The starting design is a helical minibinder of 92 residues, directed at the MTTase N-terminal domain of tRNA-2-methylthio-N(6)-dimethylallyladenosine synthase from Ehrlichia chaffeensis. Every structure and binding outcome here comes from computation, with no experimental measurement behind it.

Target sequence: QGLYIKSYGCQMNVYDSLIMENIIKPLGFTVVNEPSEANIVILNTCHIREKASEKLYSELGKMRKIQETKDLTIVVAGCVAQAEGEQIFARAPFVDIVVGPQSIHTLPELIIKARR

Starting binder sequence: GEEEERRRLEEQFDKAARMLRDHGQERLLEALEEAREEVRRRGLSPEEAARRLARRAMEYEGEERDIYIRAVLYALEAEYYRIFLEEVRELQ

Computed backbone of the complex, before any changes:
């Protein structure tokens, strides 16, 4: 099964993506380079340099289209997840998991629960 | 060998510290340096560090624990993530 992670910008997000990749792969996933090949998509983004969440919701719209045609678990991570929290679920109810940077270590358990 | 592994761990702490400093992450940097001192004081290999730092993390609670866990993950090489996190989970 495929894992696709899209990370934006800063060195910390790169480290966080490396952590997420390595704690998720043991669940039986392989990193893929296209979201259309994935069964888990993680959008790891931060709002610090961006004024609006328009980019996040634009990317989520693309992921929703893929989700309509295949089994896809959608994860929002990064400081945007911290900042917006439950509002992400309200605006994008098709999102399965929202996880802040302090909690990414719990992601394998969240994925197992979401995919049951 | 073992001396090379310890040197690589020290280099990883250096890289993580620089990254955290460059991003103004004072609480994470503080936790990182505490973890580094624990490793240095005991002369730990990376595997020993993963286990020891997991036990150390459990001495904190709530947000402080999460900060410590995050800081340690920035310092460990990826091959030790599972050892560290399984130990944390087991101690909860």
């Amino acid at each position: 099964q495929g894992l696709y992670i899209k990370s934006y910008g800063c060195q910390m997000n790169v480290y966080d993506s490396l952590i997420m990749e390595n704690i998720i792969k043991p669940l039986g996933f392989t990193v893929v380079n296209e979201p259309s090949e994935a069964n888990i998509v993680i959008l790891n983004t931060c709002h610090i340099r961006e004024k609006a969440s328009e980019k996040l919701y634009s990317e989520l719209g693309k992921m929703r289209k893929i989700q309509e045609t295949k089994d896809l678990t959608i994860v929002v991570a990064g400081c945007v997840a911290q900042a917006e929290g439950e509002q992400i679920f309200a605006r994008a109810p098709f999102v399965d998991i929202v996880v802040g940077p302090q909690s990414i270590h719990t992601l394998p358990e969240l994925i197992i629960k979401a995919r049951r | 060998g073992e001396e090379e592994e310890r040197r690589r761990l020290e280099e990883q702490f250096d890289k993580a510290a620089r990254m955290l400093r460059d991003h103004g992450q004072e609480r994470l940097l503080e936790a990182l340096e505490e973890a580094r001192e624990e490793v240095r004081r005991r002369g730990l290999s990376p595997e020993e560090a993963a286990r020891r730092l997991a036990r150390r993390a459990m001495e904190y609670e709530g947000e402080e624990r999460d900060i410590y866990i995050r800081a340690v993950l920035y310092a460990l090489e990826a091959e030790y993530y599972r050892i560290f996190l399984e130990e944390v989970r087991e101690l909860q």

The binder lays helices 1, 4 and 5 against a mostly helical face of the target. M19 and H23 on helix 1, with Q25 in the following loop, gather around target M12. On helix 4, L73 and Y74 cover target I19, and Y74 also hydrogen bonds to target D16. Nearby, binder I69 meets target H105, while binder R70 lies against the target's P101 and Q102 and forms a salt bridge with its D16. Helix 5 brings A78, Y81 and L85 to the target's N22, I23 and H105.

Against the target, the L85V variant is predicted to perform better than the starting design. This helix 5 position rests on target H105 as either leucine or valine, but further contacts appear along the helix: binder R82 meets target P26, and binder R89 forms a salt bridge with target E109. The shorter side chain may let the helix settle closer. L85V is carried forward, and this variant becomes the current lead.

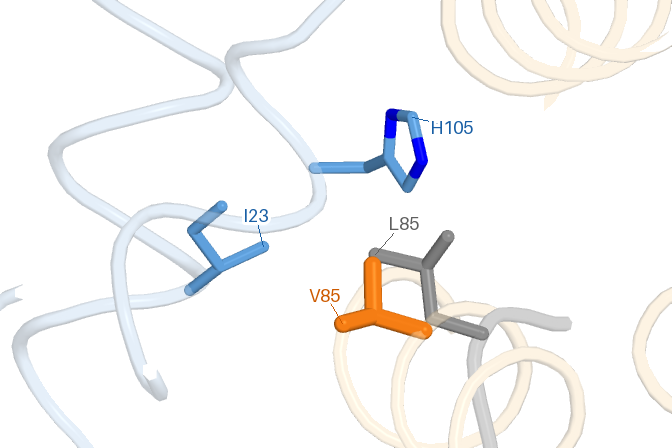
L85V beside target I23 and H105, with the old side chain in gray, the new one in orange and the target's residues in blue. Each close-up shows one of several predicted models, with close polar atoms joined by dashes; some don't hold up in repeat predictions, and the text doesn't count them.

Modeling suggests that with H23V the binder keeps about the same affinity. The histidine on helix 1 touches target M12, and valine keeps that contact while adding target Q11. A small nonpolar group apparently serves as well as the ring here, but the extra contact brings no clear benefit, so H23 stays.

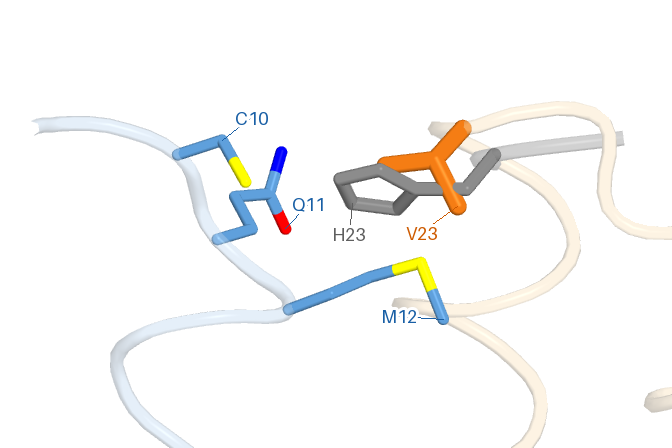
H23V with target C10, Q11 and M12.

The substitution R70H makes the predicted hold on the target far looser. In the current lead, this helix 4 arginine lies along the target loop at P101 and Q102. Histidine instead touches target M12 and hydrogen bonds to target D16, with the binder in a different pose. The shorter ring probably cannot reproduce arginine's fit against the loop, and the new hydrogen bond does not compensate.

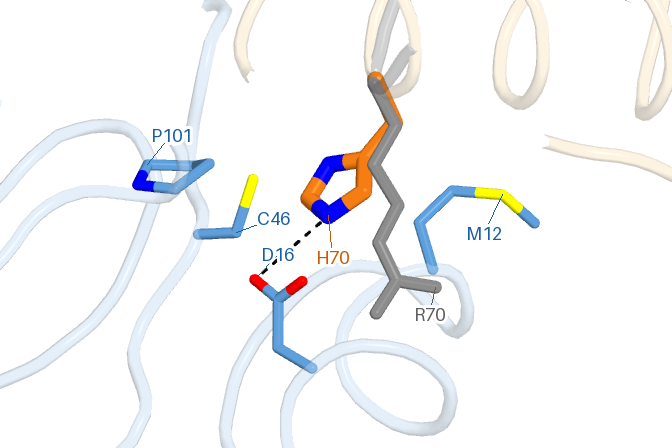
R70H with target M12, D16, C46 and P101, the old binder laid onto the new pose.

The R70L variant is expected to perform far worse than the current lead. The model finds no reliable placement for it, so there are no new contacts to read. Leucine offers a nonpolar surface to target P101 and Q102, but lacks arginine's reach and charged tip, either of which may matter.

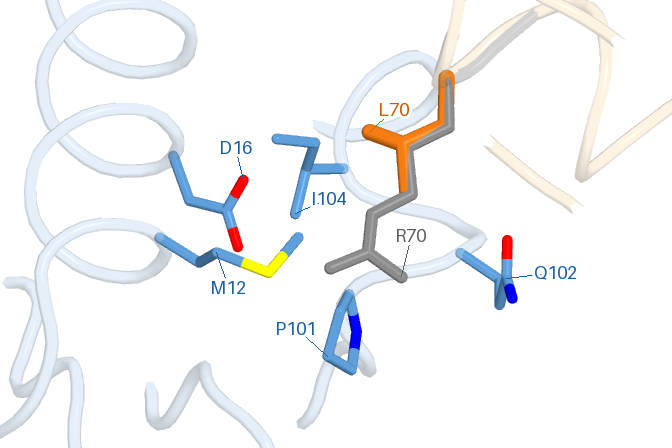
R70L laid onto the earlier design's pose, with target M12, D16, P101, Q102 and I104.

With I69T, the modeled binder loses much of its affinity. Threonine on helix 4 still touches target H105, as isoleucine does, but binder V85 loses its own contact with that histidine. Positions 69 and 85 seem to hold H105 jointly, and a smaller, more polar residue at 69 may undermine the arrangement.

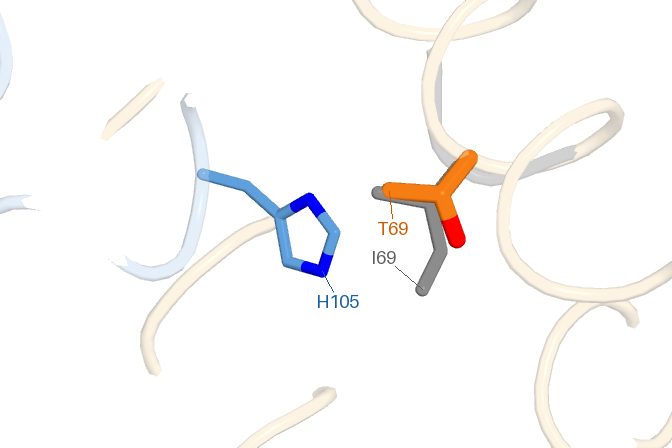
I69T with target H105.

Q25A leaves the binder with a far weaker predicted grip. The glutamine sits in the loop after helix 1 and leans on target M12, whereas the alanine variant cannot be placed with confidence. Trimming to a methyl group plausibly uncovers part of the methionine, though a change in the loop's shape could also contribute.

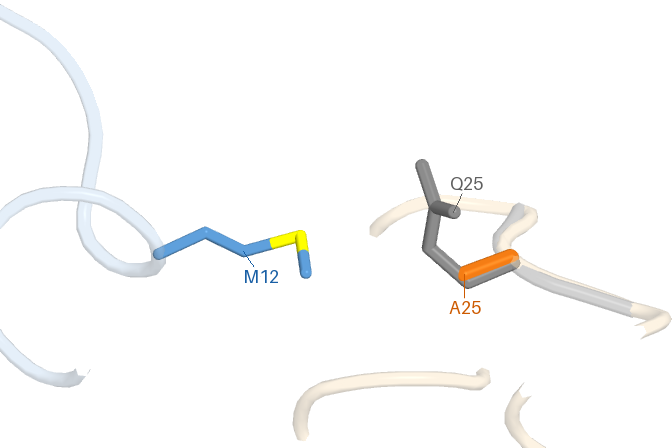
Q25A laid onto the earlier design's pose, with target M12.

For A78H, the prediction falls far below the current lead. Alanine on helix 5 only grazes target N22, and with histidine no dependable pose emerges. A light contact need not mean spare room: the helix may pass too close to the target here to admit a ring.

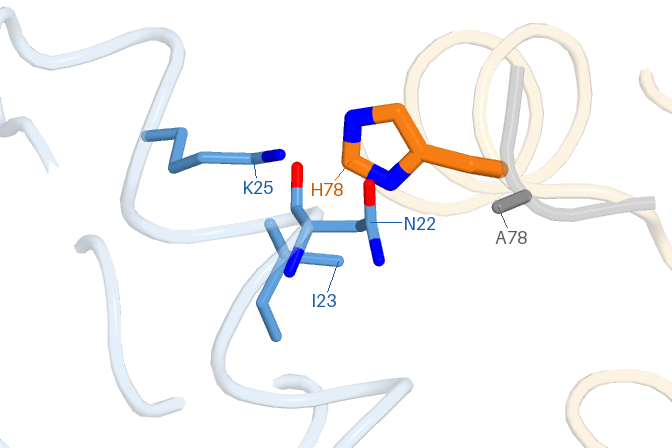
A78H laid onto the earlier design's pose, with target N22, I23 and K25.

Modeling suggests that V85I costs the binder affinity. Both residues rest on target H105, so the contacts alone do not explain the loss. Isoleucine keeps valine's branching but has an extra carbon, as leucine does. Since valine is favored over both, the likeliest reading is that the space suits a compact side chain.

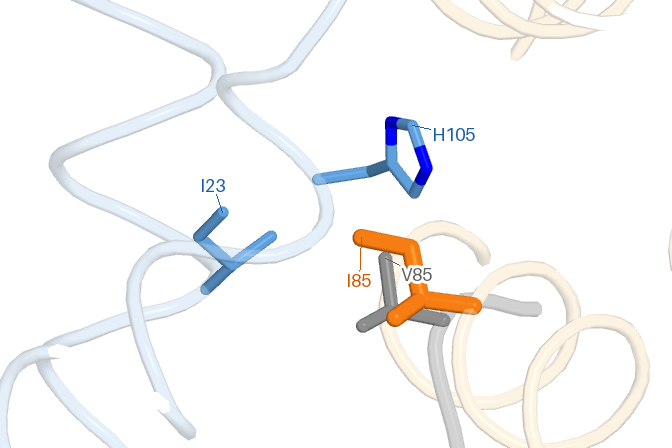
V85I with target I23 and H105.

R70Y loosens the computed hold by a wide margin. Arginine's contacts with target P101 and Q102 give way to an uncertain placement of the whole binder. Tyrosine is long and can donate a hydrogen bond, but its rigid, neutral ring seems a poor replacement for a flexible, charged chain.

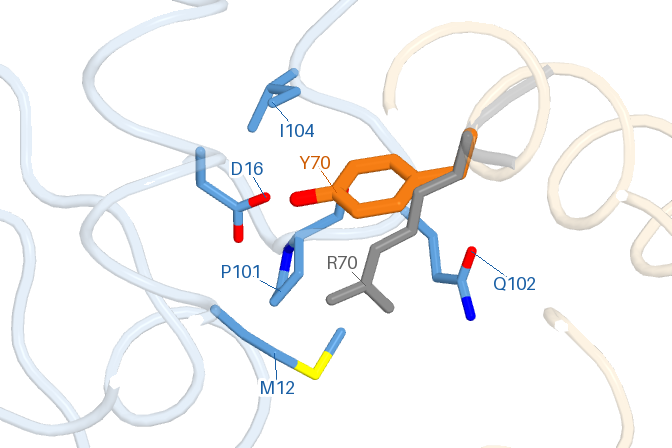
R70Y laid onto the earlier design's pose, with target M12, D16, P101, Q102 and I104.

The L73S variant is predicted to bind far less well than the current lead. Leucine on helix 4 covers target I19 near the middle of the interface. With serine the binder adopts another pose, in which this residue touches target C79 and P101 and makes a backbone hydrogen bond to target Q82. Removing a central hydrophobic contact probably destabilizes the original arrangement, and the new contacts do not make up for it.

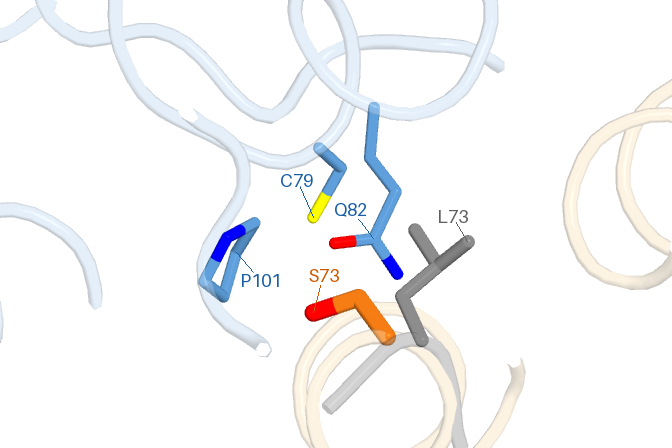
L73S with target C79, Q82 and P101, the old binder laid onto the new pose.

With R89Y, the binder loses predicted affinity. Tyrosine near the end of helix 5 still lies against target E109, but the salt bridge made by arginine is gone. This suggests that the charge pairing contributes something beyond simple contact.

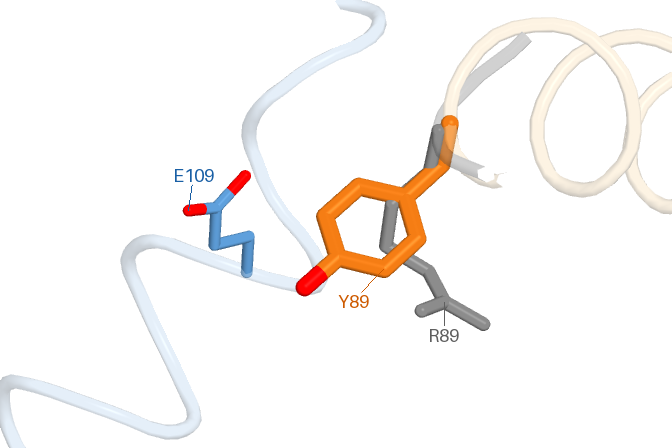
R89Y with target E109.

D66L tightens the modeled hold on the target. This helix 4 position touches target Q102 both before and after, so the difference presumably lies in the character of the contact. Leucine can cover the nonpolar part of the glutamine without the cost of partly burying a carboxylate, and it also favors a helix more than aspartate does. D66L joins L85V in the current lead.

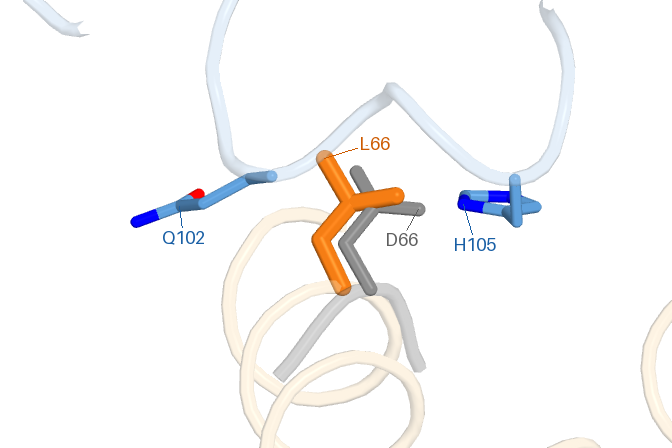
D66L with target Q102 and H105.

Against the target, the R82D variant is expected to fare far worse than the current lead. The helix 5 arginine rests on target P26, and with aspartate the model settles on no trustworthy pose. The substitution both shortens the side chain and reverses its charge, so lost packing on the proline cannot be separated from an electrostatic effect.

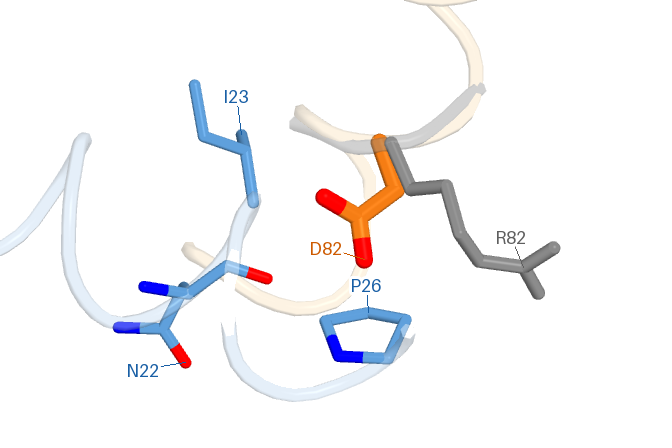
R82D laid onto the earlier design's pose, with target N22, I23 and P26.

Modeling indicates a large loss of affinity upon R70F. Where arginine lies along target P101 and Q102, phenylalanine leaves the binding arrangement unresolved. The result echoes tyrosine and suggests that aromatic bulk, with or without a hydroxyl, does not suit this site.

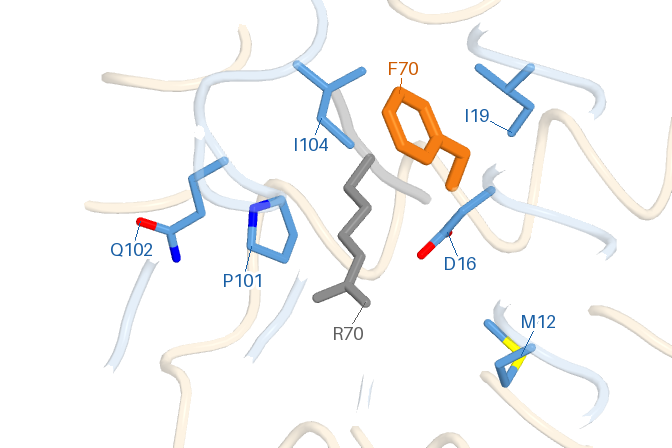
R70F with target M12, D16, I19, P101, Q102 and I104.

L20F makes the predicted grip far weaker. Leucine on helix 1 just brushes target M12, and the phenylalanine variant has no convincing placement. The larger ring may crowd the methionine or disturb the binder's own helix packing; the slight original contact does not tell these apart.

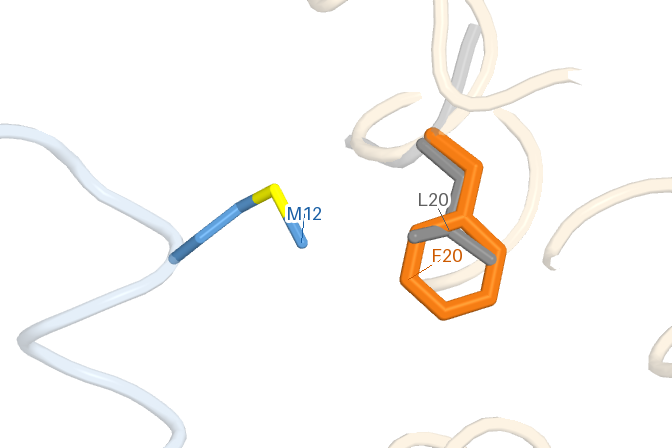
L20F laid onto the earlier design's pose, with target M12.

The L73V variant is computed to perform far below the current lead. Leucine's contact with target I19 has no reliable counterpart, because the variant cannot be positioned with confidence. Valine is nonpolar yet shares serine's outcome, which suggests that this position needs leucine's length and shape as well as its hydrophobicity.

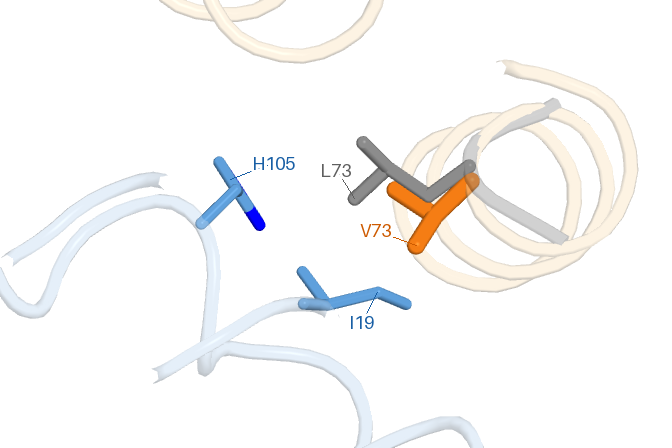
L73V laid onto the earlier design's pose, with target I19 and H105.

With E63R, the binder's predicted affinity is essentially unchanged. Glutamate on helix 4 only skims target Q102, and arginine makes no consistent contact with the target. Tolerance of a charge reversal fits a peripheral position facing mostly solvent. The current lead keeps E63.

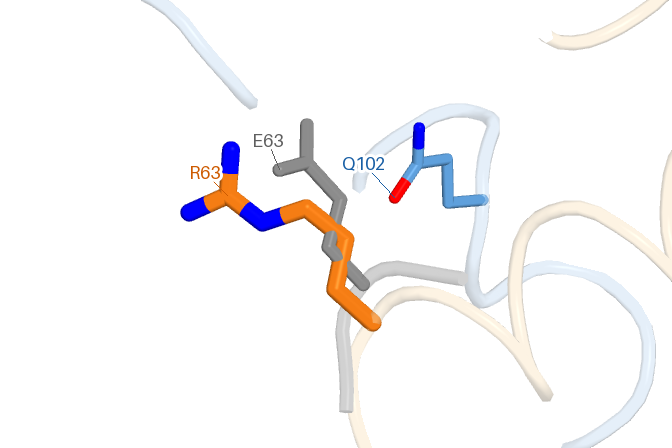
E63R with target Q102.

R70K gives a far looser modeled hold. Lysine still touches target P101, hydrogen bonds to its backbone and reaches target I104, but the contact with target Q102 disappears. Positive charge on a long chain thus appears insufficient. Taken with the other substitutions here, this points to a need for arginine's particular reach and flat guanidinium group.

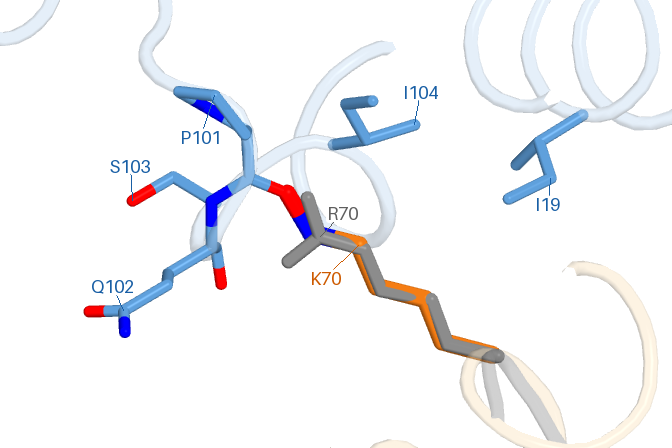
R70K with target I19, P101, Q102, S103 and I104, the old binder laid onto the new pose.

The M19Q variant is predicted to do far worse than the current lead. Methionine on helix 1 spans target Q11, M12 and Y15, while glutamine yields no credible pose. The side chains are similar in length, so the likely problem is a polar amide where the target's methionine and tyrosine prefer a nonpolar partner.

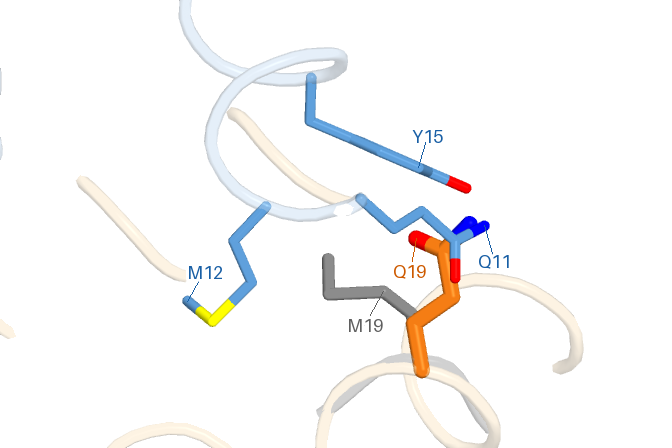
M19Q laid onto the earlier design's pose, with target Q11, M12 and Y15.

The best design overall carries L85V and D66L. It is predicted to bind far better than the starting design, and its interface is modeled with confidence.

Final binder sequence: GEEEERRRLEEQFDKAARMLRDHGQERLLEALEEAREEVRRRGLSPEEAARRLARRAMEYEGEERLIYIRAVLYALEAEYYRIFVEEVRELQ

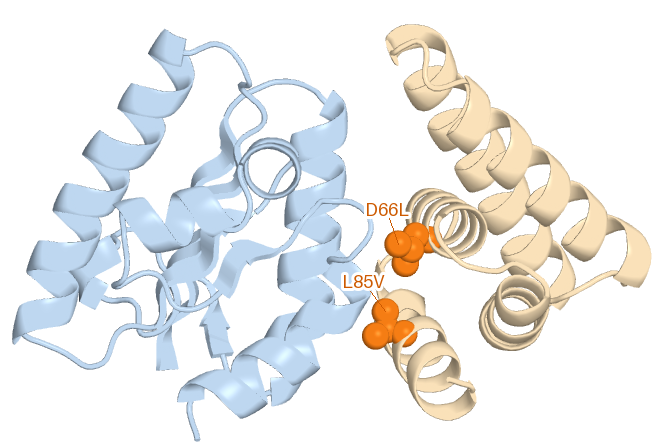
The whole final complex, with the target in pale blue, the binder in pale orange and the side chains that differ from the start as orange spheres.

For this target, the predictions favor a binder that covers the hydrophobic patch of M12, Y15 and I19 with well-fitted side chains. On the binder, that means methionine at 19 and leucine at 73, with glutamine at 25 flanking target M12. Binder Y74 and Y81 also cover this face, and Y74 hydrogen bonds to target D16, though neither has been varied. At the target's P101 and Q102 loop, the models prefer binder arginine at 70 to every alternative tried, and leucine to aspartate at 66. Target H105 is best served by binder isoleucine at 69 and a compact valine at 85, which also touches target I23 in the final model. Binder arginines at 82 and 89 extend the interface to target P26 and E109.

The predictions argue against making binder positions 19 or 69 polar, shortening 25 or 73, enlarging 20, 78 or 85, and giving up the arginines at 70, 82 or 89. Binder positions 23 and 63 each tolerate the substitution tried, with no predicted gain.